Mutating a nanobody against a YtxH domain-containing protein

The target is a YtxH domain-containing protein from a Blastocatellia bacterium, possibly just one domain of it.

Target sequence: MCAALTDVTAIDLLKFVSGGLVGSFIGSYLAHRFTLHRDRDGRLRNFRGFLEEWRAIVEQTNTDDIPTQYFEHVRSFRREAERVRGDFRDRSEFSRLVIAIGHMTPEAIRAPGKPSRDILAESIDSFLQFVRNA

Starting nanobody: DVQLVESGGGVVQPGGSLRLSCVASGYTFDIRPKGWYRQAPGKEREKVAHIYSSGSISYADSAKGRFTISRDESKNTVYLQMNSLRPEDTAAYYCRAFDRRAEEFYWGQGTLVTVSS

Computed backbone of the complex, before any changes:
Amino acid sequence: MCAALTDVTAIDLLKFVSGGLVGSFIGSYLAHRFTLHRDRDGRLRNFRGFLEEWRAIVEQTNTDDIPTQYFEHVRSFRREAERVRGDFRDRSEFSRLVIAIGHMTPEAIRAPGKPSRDILAESIDSFLQFVRNA
Amino acid sequence: DVQLVESGGGVVQPGGSLRLSCVASGYTFDIRPKGWYRQAPGKEREKVAHIYSSGSISYADSAKGRFTISRDESKNTVYLQMNSLRPEDTAAYYCRAFDRRAEEFYWGQGTLVTVSS
């Protein structure tokens, strides 16, 4: 709803403003700002989806049956996080969350008698909440 | 100072019920109660139940069908409703909380549950 109203409003503003020289500069600035916000929203949605998928895999995983997609998420995590690092104001909290999840291996999630799976699940949940509040 | 306050333990006959509560109080915005473990004398501490931030729940096999974990986020409290209690449920029950800042678990002092015939 808001995006649709913003798109219609932006188009109307561009038409109105482009009728004058000052209007051309203001219209270009507003269009650029809208594009930057849209690109950020896309990156955050992709990262949220990555975390949500990993969280579901962790929830369904037991010590004897680790899906291939778990390994894919482990390998991809740092790259996916780096793509969105600049989208967060609290860079120290972002870095802390990245470190807290760390590089998890199949041995870590399989460790008998240790709460490695619970720690990973809670850490992903914390990161999802942090992303939602961005 | 972190204060995990456990309550609801006691002595109950077989088949009875108890409800445990664990609240985190004081200024410790990063500490969240998440679940319950128990330890009988001479045994290792074992998971009973955990409720994740997502809302998903994990129970030990010994607890399924008899115990229910729940939470009240507005009071920073987690509960364990224990029904159909058996003598083998006798143990010290520990609240486990997640410290978001340290990314690790924090333990309460425990509350005793005794089921005796």
């Amino acid at each position: 709803m808001c995006a649709a109203l913003t798109d219609v409003t932006a188009i109307d503003l561009l038409k109105f403003v482009s009728g004058g020289l000052v209007g051309s500069f203001i219209g270009s600035y507003l269009a650029h700002r809208f594009t930057l916000h849209r690109d950020r929203d896309g990156r955050l949605r992709n990262f949220r989806g990555f975390l949500e998928e990993w969280r579901a895999i962790v929830e369904q995983t037991n010590t004897d049956d680790i899906p291939t997609q778990y390994f894919e998420h482990v390998r991809s995590f740092r790259r996916e996080a780096e793509r969105v690092r600049g989208d967060f104001r609290d860079r120290s909290e972002f870095s802390r969350l990245v470190i807290a999840i760390g590089h998890m291996t199949p041995e870590a999630i399989r460790a008998p008698g240790k709460p490695s799976r619970d720690i990973l699940a809670e850490s992903i949940d914390s990161f999802l909440q942090f992303v939602r509040n961005a | 100072d972190v204060q995990l306050v456990e309550s609801g333990g006691g002595v109950v006959q077989p088949g009875g019920s108890l409800r445990l509560s664990c609240v985190a109080s004081g200024y410790t915005f990063d500490i969240r109660p998440k679940g319950w473990y128990r330890q009988a004398p001479g045994k290792e501490r074992e998971k009973v139940a955990h409720i994740y931030s997502s809302g998903s729940i994990s129970y030990a096999d010994s607890a399924k069908g008899r115990f229910t974990i729940s939470r009240d986020e507005s009071k920073n409290t987690v509960y364990l409703q224990m029904n159909s209690l058996r003598p083998e449920d006798t143990a010290a029950y520990y609240c486990r909380a997640f410290d978001r800042r340290a990314e690790e678990f924090y333990w309460g002092q425990g509350t005793l549950v005794t089921v005796s015939s």

The starting design, a 117-residue VHH, has no reliably predicted position on the target. All structures and outcomes here come from computer predictions, not measurements. Each variant is built on the best design so far, called the current lead, and compared with it. Residues are numbered sequentially along each chain, not by an antibody scheme.

1. Predicted binding after Tyr52Phe/Ser56Arg is on par with that of the current lead, the starting design. Both positions lie in the binder's CDR2. The model cannot place the nanobody with confidence before or after, so we learn little about either side chain, and neither mutation is kept.

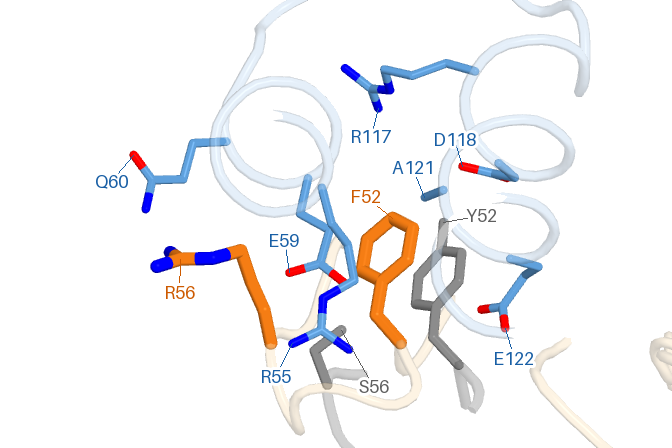
Tyr52Phe/Ser56Arg near target Arg55, Glu59, Asp118 and Glu122, with old side chains in gray, new ones in orange and target residues in blue. Each close-up shows one of several predicted models, with close polar atoms joined by dashes; some don't hold up in repeat predictions, and the text doesn't count them.

2. The modelled interaction of the Glu103Phe variant gains strength over the current lead. A defined pose now appears, with this CDR3 phenylalanine lying against target Leu97, Ala100, Ile101 and Ser123. That helical patch is mostly nonpolar, so an aromatic ring plausibly anchors there, whereas burying a charged glutamate would be costly. This variant becomes the lead.

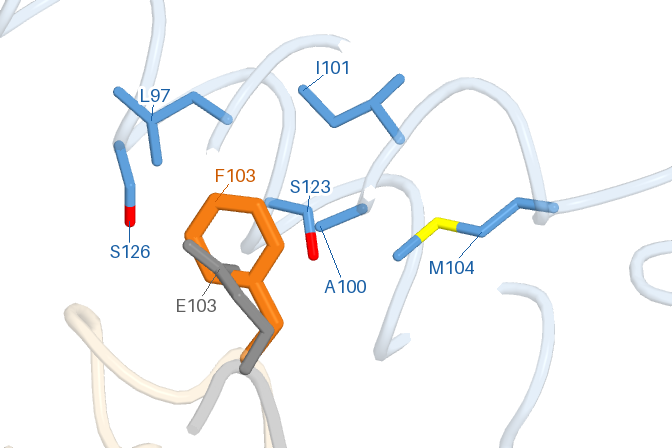
Glu103Phe beside target Leu97, Ala100, Ile101 and Ser123.

3. With Ser53Leu, binding to the target rises, according to the model. In CDR2, the serine hydrogen-bonds to target Glu122 and rests against Asp125. The leucine bonds to Glu122 through its backbone, still meets Asp125 and also reaches Ser126. It probably helps by covering more of the helix while the main chain supplies the polar contact. The mutation is carried forward.

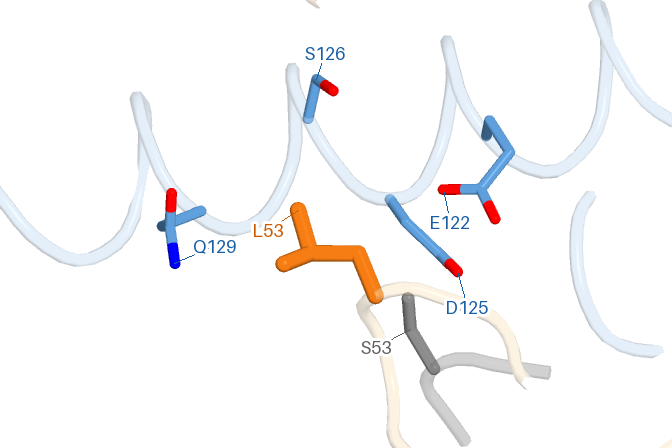
Ser53Leu beside target Glu122, Asp125 and Ser126.

4. Phe98Asn is a probable impairment, and a large one. The CDR3 phenylalanine sits against target Ile119 and Glu122, and with asparagine the nanobody no longer docks convincingly. A short, polar amide is likely a poor substitute for a broad nonpolar surface here. The lead keeps Phe98.

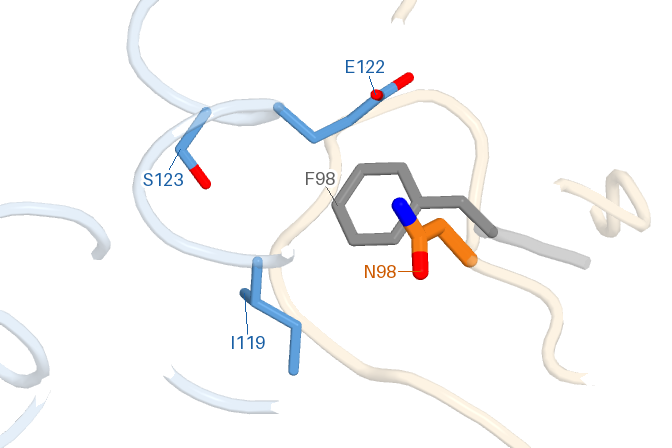
Phe98Asn beside target Ile119, Glu122 and Ser123.

5. With Tyr52Asn/Arg96Lys installed, the nanobody is expected to be a far inferior binder. In the lead, Tyr52 hydrogen-bonds to target Asp118 and lies across Asp118, Ala121 and Glu122, while the binder's Arg96, in CDR3, forms a salt bridge with the same aspartate. The variant has no dependable pose. Asparagine lacks the ring's reach, and lysine keeps the charge but not arginine's geometry. Either change could be responsible, and both are dropped.

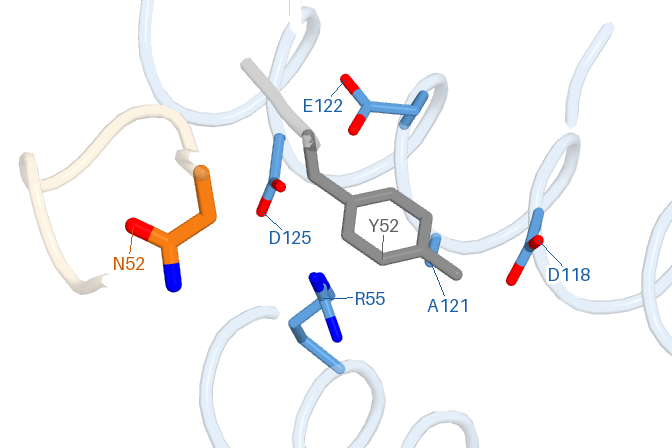
Tyr52Asn beside target Asp118, Ala121 and Glu122.

6. Where Tyr52Glu is made, predicted affinity falls sharply. The pose again becomes uncertain, this time from a single mutation. Glutamate gives up the tyrosine's ring and its hydrogen-bond donor, and it would bring negative charge close to target Asp118 and Glu122, which probably compounds the loss. Tyr52 stays.

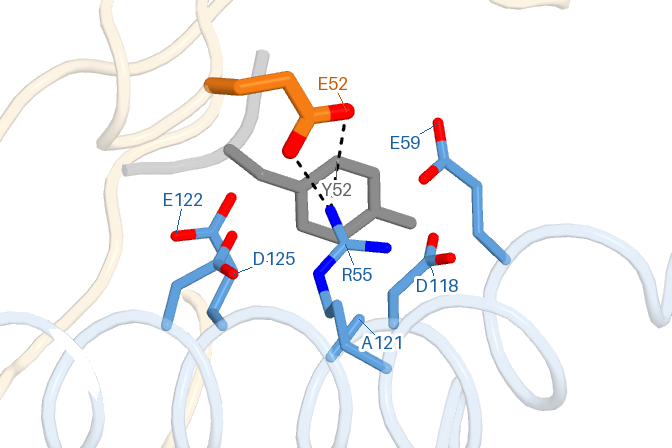
Tyr52Glu beside target Asp118, Ala121, Glu122 and Asp125.

7. Predicted binding after Phe98Leu/Phe105Gly is far worse than that of the current lead. These CDR3 rings both touch target Ile119, with Phe98 also meeting Glu122 and Phe105 meeting Asp118. With both gone, the model settles on no clear arrangement. Lost nonpolar surface is a likely cause, and glycine may also loosen the loop, but the two effects cannot be separated. The variant is discarded.

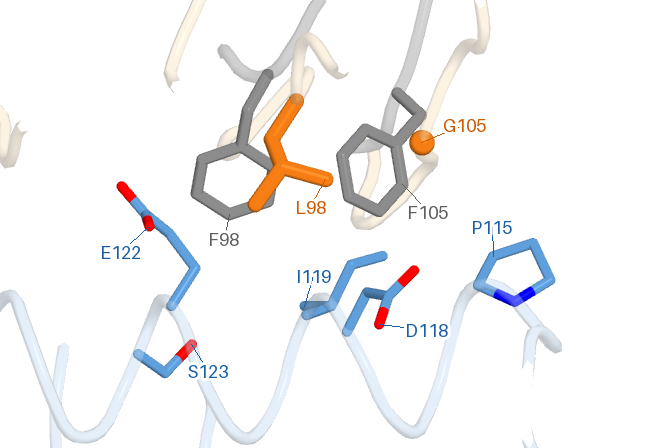
Phe98Leu/Phe105Gly beside target Pro115, Asp118, Ile119 and Glu122.

8. The modelled interaction of the Tyr52Ala/Ser56Lys variant loses much strength against the current lead. Alanine only grazes target Arg55, Glu122 and Asp125, while lysine trades the serine's hydrogen bond to Arg55 for a salt bridge with Glu59. The binder's Leu53 and Ser54 also lose their hydrogen bonds to Glu122 and Asp125. New contacts from binder Arg100 to target Gln129 and binder Phe105 to target Glu122 do not compensate. Together with variants 5 and 6, this suggests that the ring at 52 helps seat CDR2, although the lysine may contribute to the loss. Neither mutation is kept.

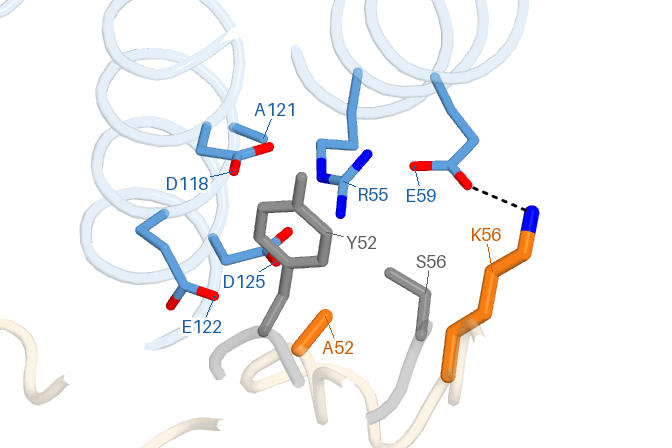
Tyr52Ala/Ser56Lys beside target Arg55, Glu59, Asp118 and Glu122.

9. With Ser54Leu, binding rises in the model. This CDR2 serine hydrogen-bonds to target Asp125 through both side chain and backbone. Leucine retains the backbone bond and nestles against Asp125 and Leu128, and binder Arg100 gains a hydrogen bond to target Gln129. Leucine against leucine seems worth more than the lost hydroxyl, which water could satisfy about as well as the target does. This is the new lead.

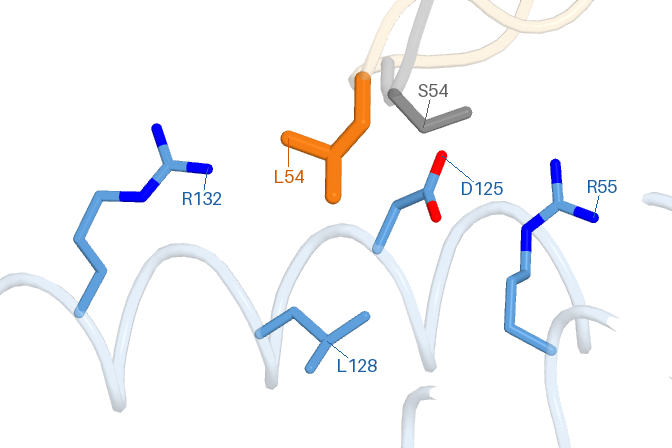
Ser54Leu beside target Asp125, Leu128 and Arg132.

10. Phe98Ala is a probable impairment. Unlike the ring, alanine makes no lasting contact with target Ile119 or Glu122. The binder also loses the Arg96 salt bridge to target Asp118, the Arg100 backbone bond to target Arg96 and the Phe105 contact with Pro115, although its Tyr37 and His50 now engage Asp118. Removing this much bulk appears to shift the surrounding interface. The lead is unchanged.

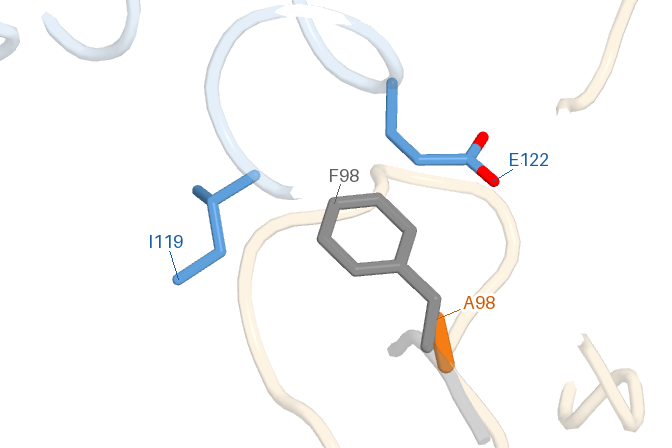
Phe98Ala beside target Ile119 and Glu122.

11. With Ile31Leu installed, the nanobody is expected to be an equivalent binder. Neither side chain at this CDR1 position touches the target consistently, so a swap between similar nonpolar residues probably has little to act on. Ile31 is retained.

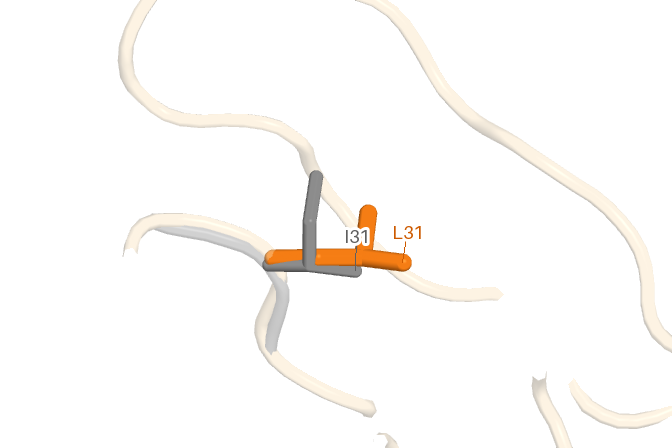
Ile31Leu, with no target residue near enough to be drawn.

12. Where His50Tyr is made, predicted affinity is preserved. Tyrosine reproduces the CDR2 histidine's hydrogen bond to target Glu122 and also presses against that residue. Binder Tyr37 gains a bond to target Asp118, and binder Phe103 reaches Ser126. However, the binder's Lys34 stops packing on Glu122, its Arg96 loses the Asp118 salt bridge, and its Phe98 leaves Ile119. The gains and losses seem to cancel, and His50 stays.

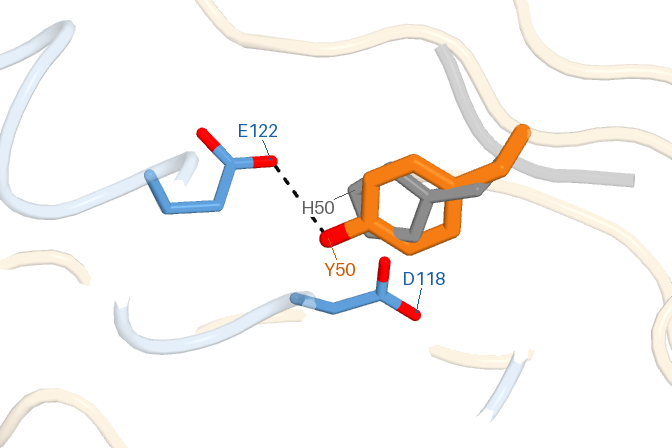
His50Tyr beside target Asp118 and Glu122.

13. Predicted binding after Phe105Trp is far worse than that of the current lead. Phenylalanine fits against target Pro115, Asp118 and Ile119, whereas tryptophan keeps only Ile119 of these and moves toward Glu122. Binder Phe98 loses Ile119, while binder His50 and Tyr52 pick up target Asp118 and Arg55, respectively. The larger ring may not fit the site beside Pro115, though these shifts do not fully explain so large a drop. The mutation is rejected.

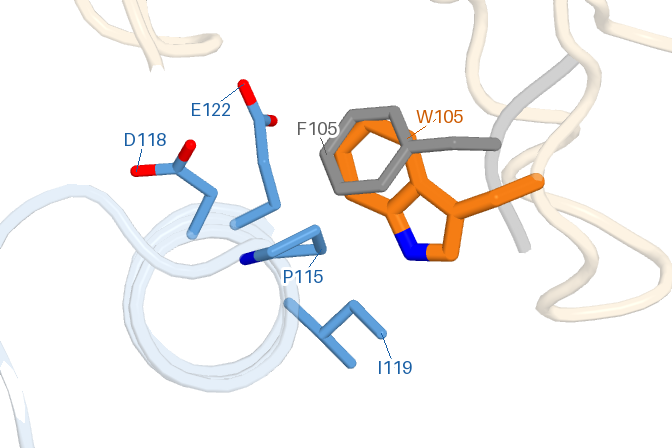
Phe105Trp beside target Pro115, Asp118, Ile119 and Glu122.

14. The modelled interaction of the Phe103Trp variant keeps the strength of the current lead. Tryptophan covers the same target residues, Arg96, Leu97, Ala100 and Ser123, and adds contact with Ser126 and a hydrogen bond to Ser123. Binder Arg100 exchanges its Gln129 bond for a salt bridge with target Glu93, but comes near the like charge of target Arg96, and binder Phe98 loses Ile119. This patch apparently has room for either ring, with no net reward for the larger. Phe103 remains.

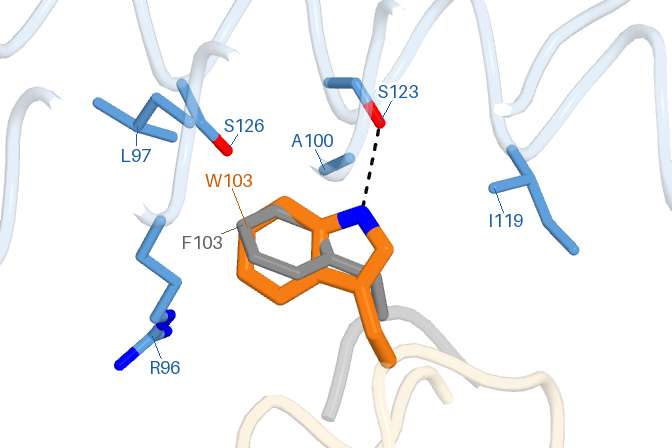
Phe103Trp beside target Arg96, Leu97, Ala100, Ser123 and Ser126.

15. With Phe98Met/Arg100Ser, modelled binding rises. In CDR3, methionine keeps the contact with target Glu122 but not Ile119. Serine keeps the backbone hydrogen bond to target Arg96 and gives up the bond to Gln129, while binder Phe103 extends to Ser126. The contacts alone do not explain the gain. Flexible methionine may supply bulk that alanine and asparagine lack, and serine may ease repulsion near target Arg96, but neither is tested alone. Both enter the lead.

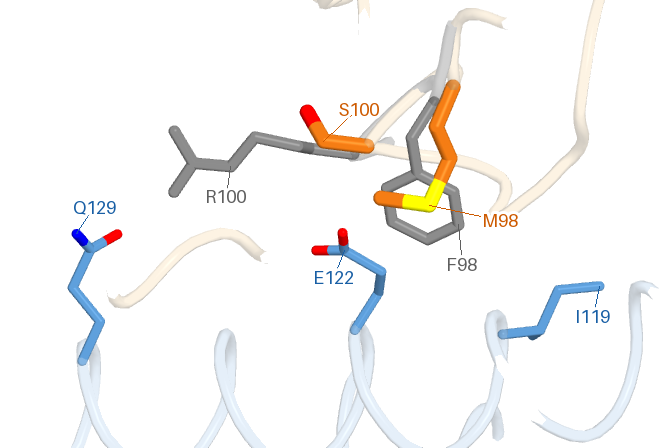
Phe98Met/Arg100Ser beside target Ile119, Glu122 and Gln129.

16. Lys34Leu/Phe105Trp is a probable impairment, and a severe one. In the lead, Lys34 of CDR1 lies along target Glu122 and forms a salt bridge with it, while Phe105 covers Pro115, Asp118 and Ile119. The variant cannot be placed reliably. Leucine cannot pair with a carboxylate, but Phe105Trp alone already fares badly in variant 13, so the cost of losing the lysine is unknown. Both mutations are set aside.

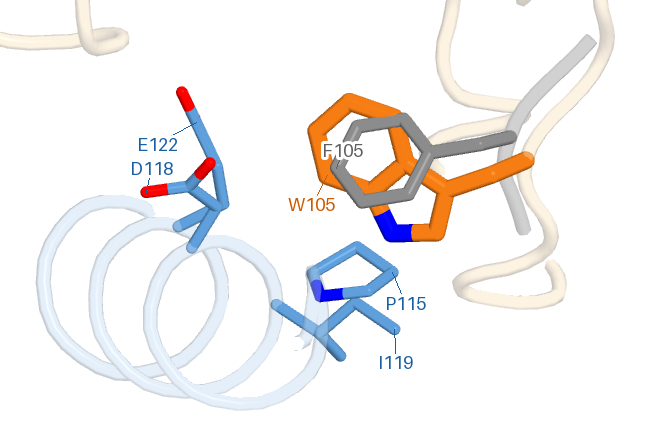
Phe105Trp beside target Pro115, Asp118, Ile119 and Glu122.

17. With Ser56Asn installed, the nanobody is expected to bind about equally well. Serine hydrogen-bonds to target Arg55, and asparagine bonds to Glu59 instead. One polar contact seems to stand in for another, so the lead keeps Ser56.

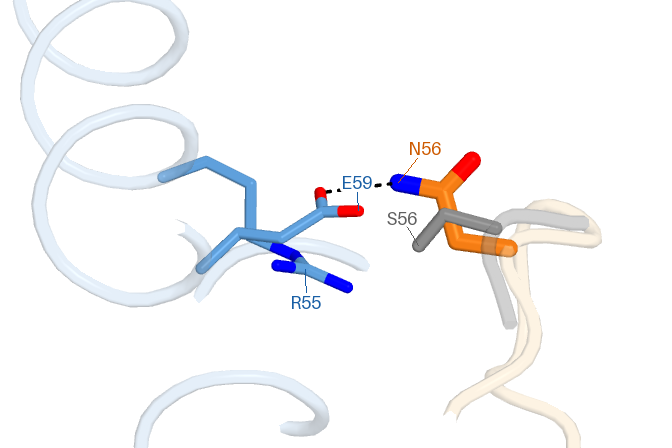
Ser56Asn beside target Arg55 and Glu59.

The best design overall is variant 15, which carries Ser53Leu/Ser54Leu/Phe98Met/Arg100Ser/Glu103Phe. It has a confidently modelled interface and is predicted to bind far better than the starting design.

Final nanobody: DVQLVESGGGVVQPGGSLRLSCVASGYTFDIRPKGWYRQAPGKEREKVAHIYLLGSISYADSAKGRFTISRDESKNTVYLQMNSLRPEDTAAYYCRAMDSRAFEFYWGQGTLVTVSS

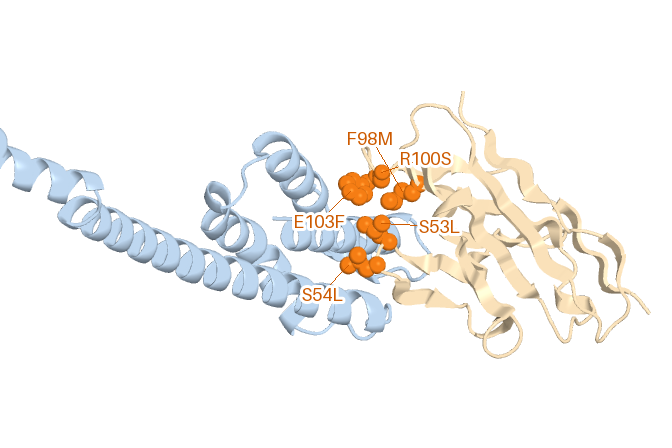
The whole final complex, with the target in pale blue, the binder in pale orange and the side chains that differ from the start as orange spheres.

The predictions favor a binder that follows the target helix from Pro115 to Gln129 and meets its acidic residues with positive charges and hydrogen-bond donors. Target Asp118 pairs with binder Arg96, Tyr52 and framework Lys47, and target Glu122 with binder Lys34 and His50. At the edges, binder Arg101 forms a salt bridge with target Glu93, and framework Tyr37 bonds to the backbone of target Gly113. Of these binder residues, Tyr52 has the clearest support from mutation, while most of the others are supported only by the modelled structure.

Around that polar center, the predictions favor well-fitted nonpolar side chains on the binder: phenylalanine or tryptophan at 103 for target Leu97 and Ala100, phenylalanine at 105 for Pro115 and Ile119, and leucines at 53 and 54, whose backbones still bond to the helix. Position 98 suits a sizeable nonpolar residue, either phenylalanine or, together with Ser100, methionine. Conservative changes at 31, 50 and 56 make little predicted difference. The predictions argue against glutamate at 52 or 103, small side chains at 52 or 98, and tryptophan at 105.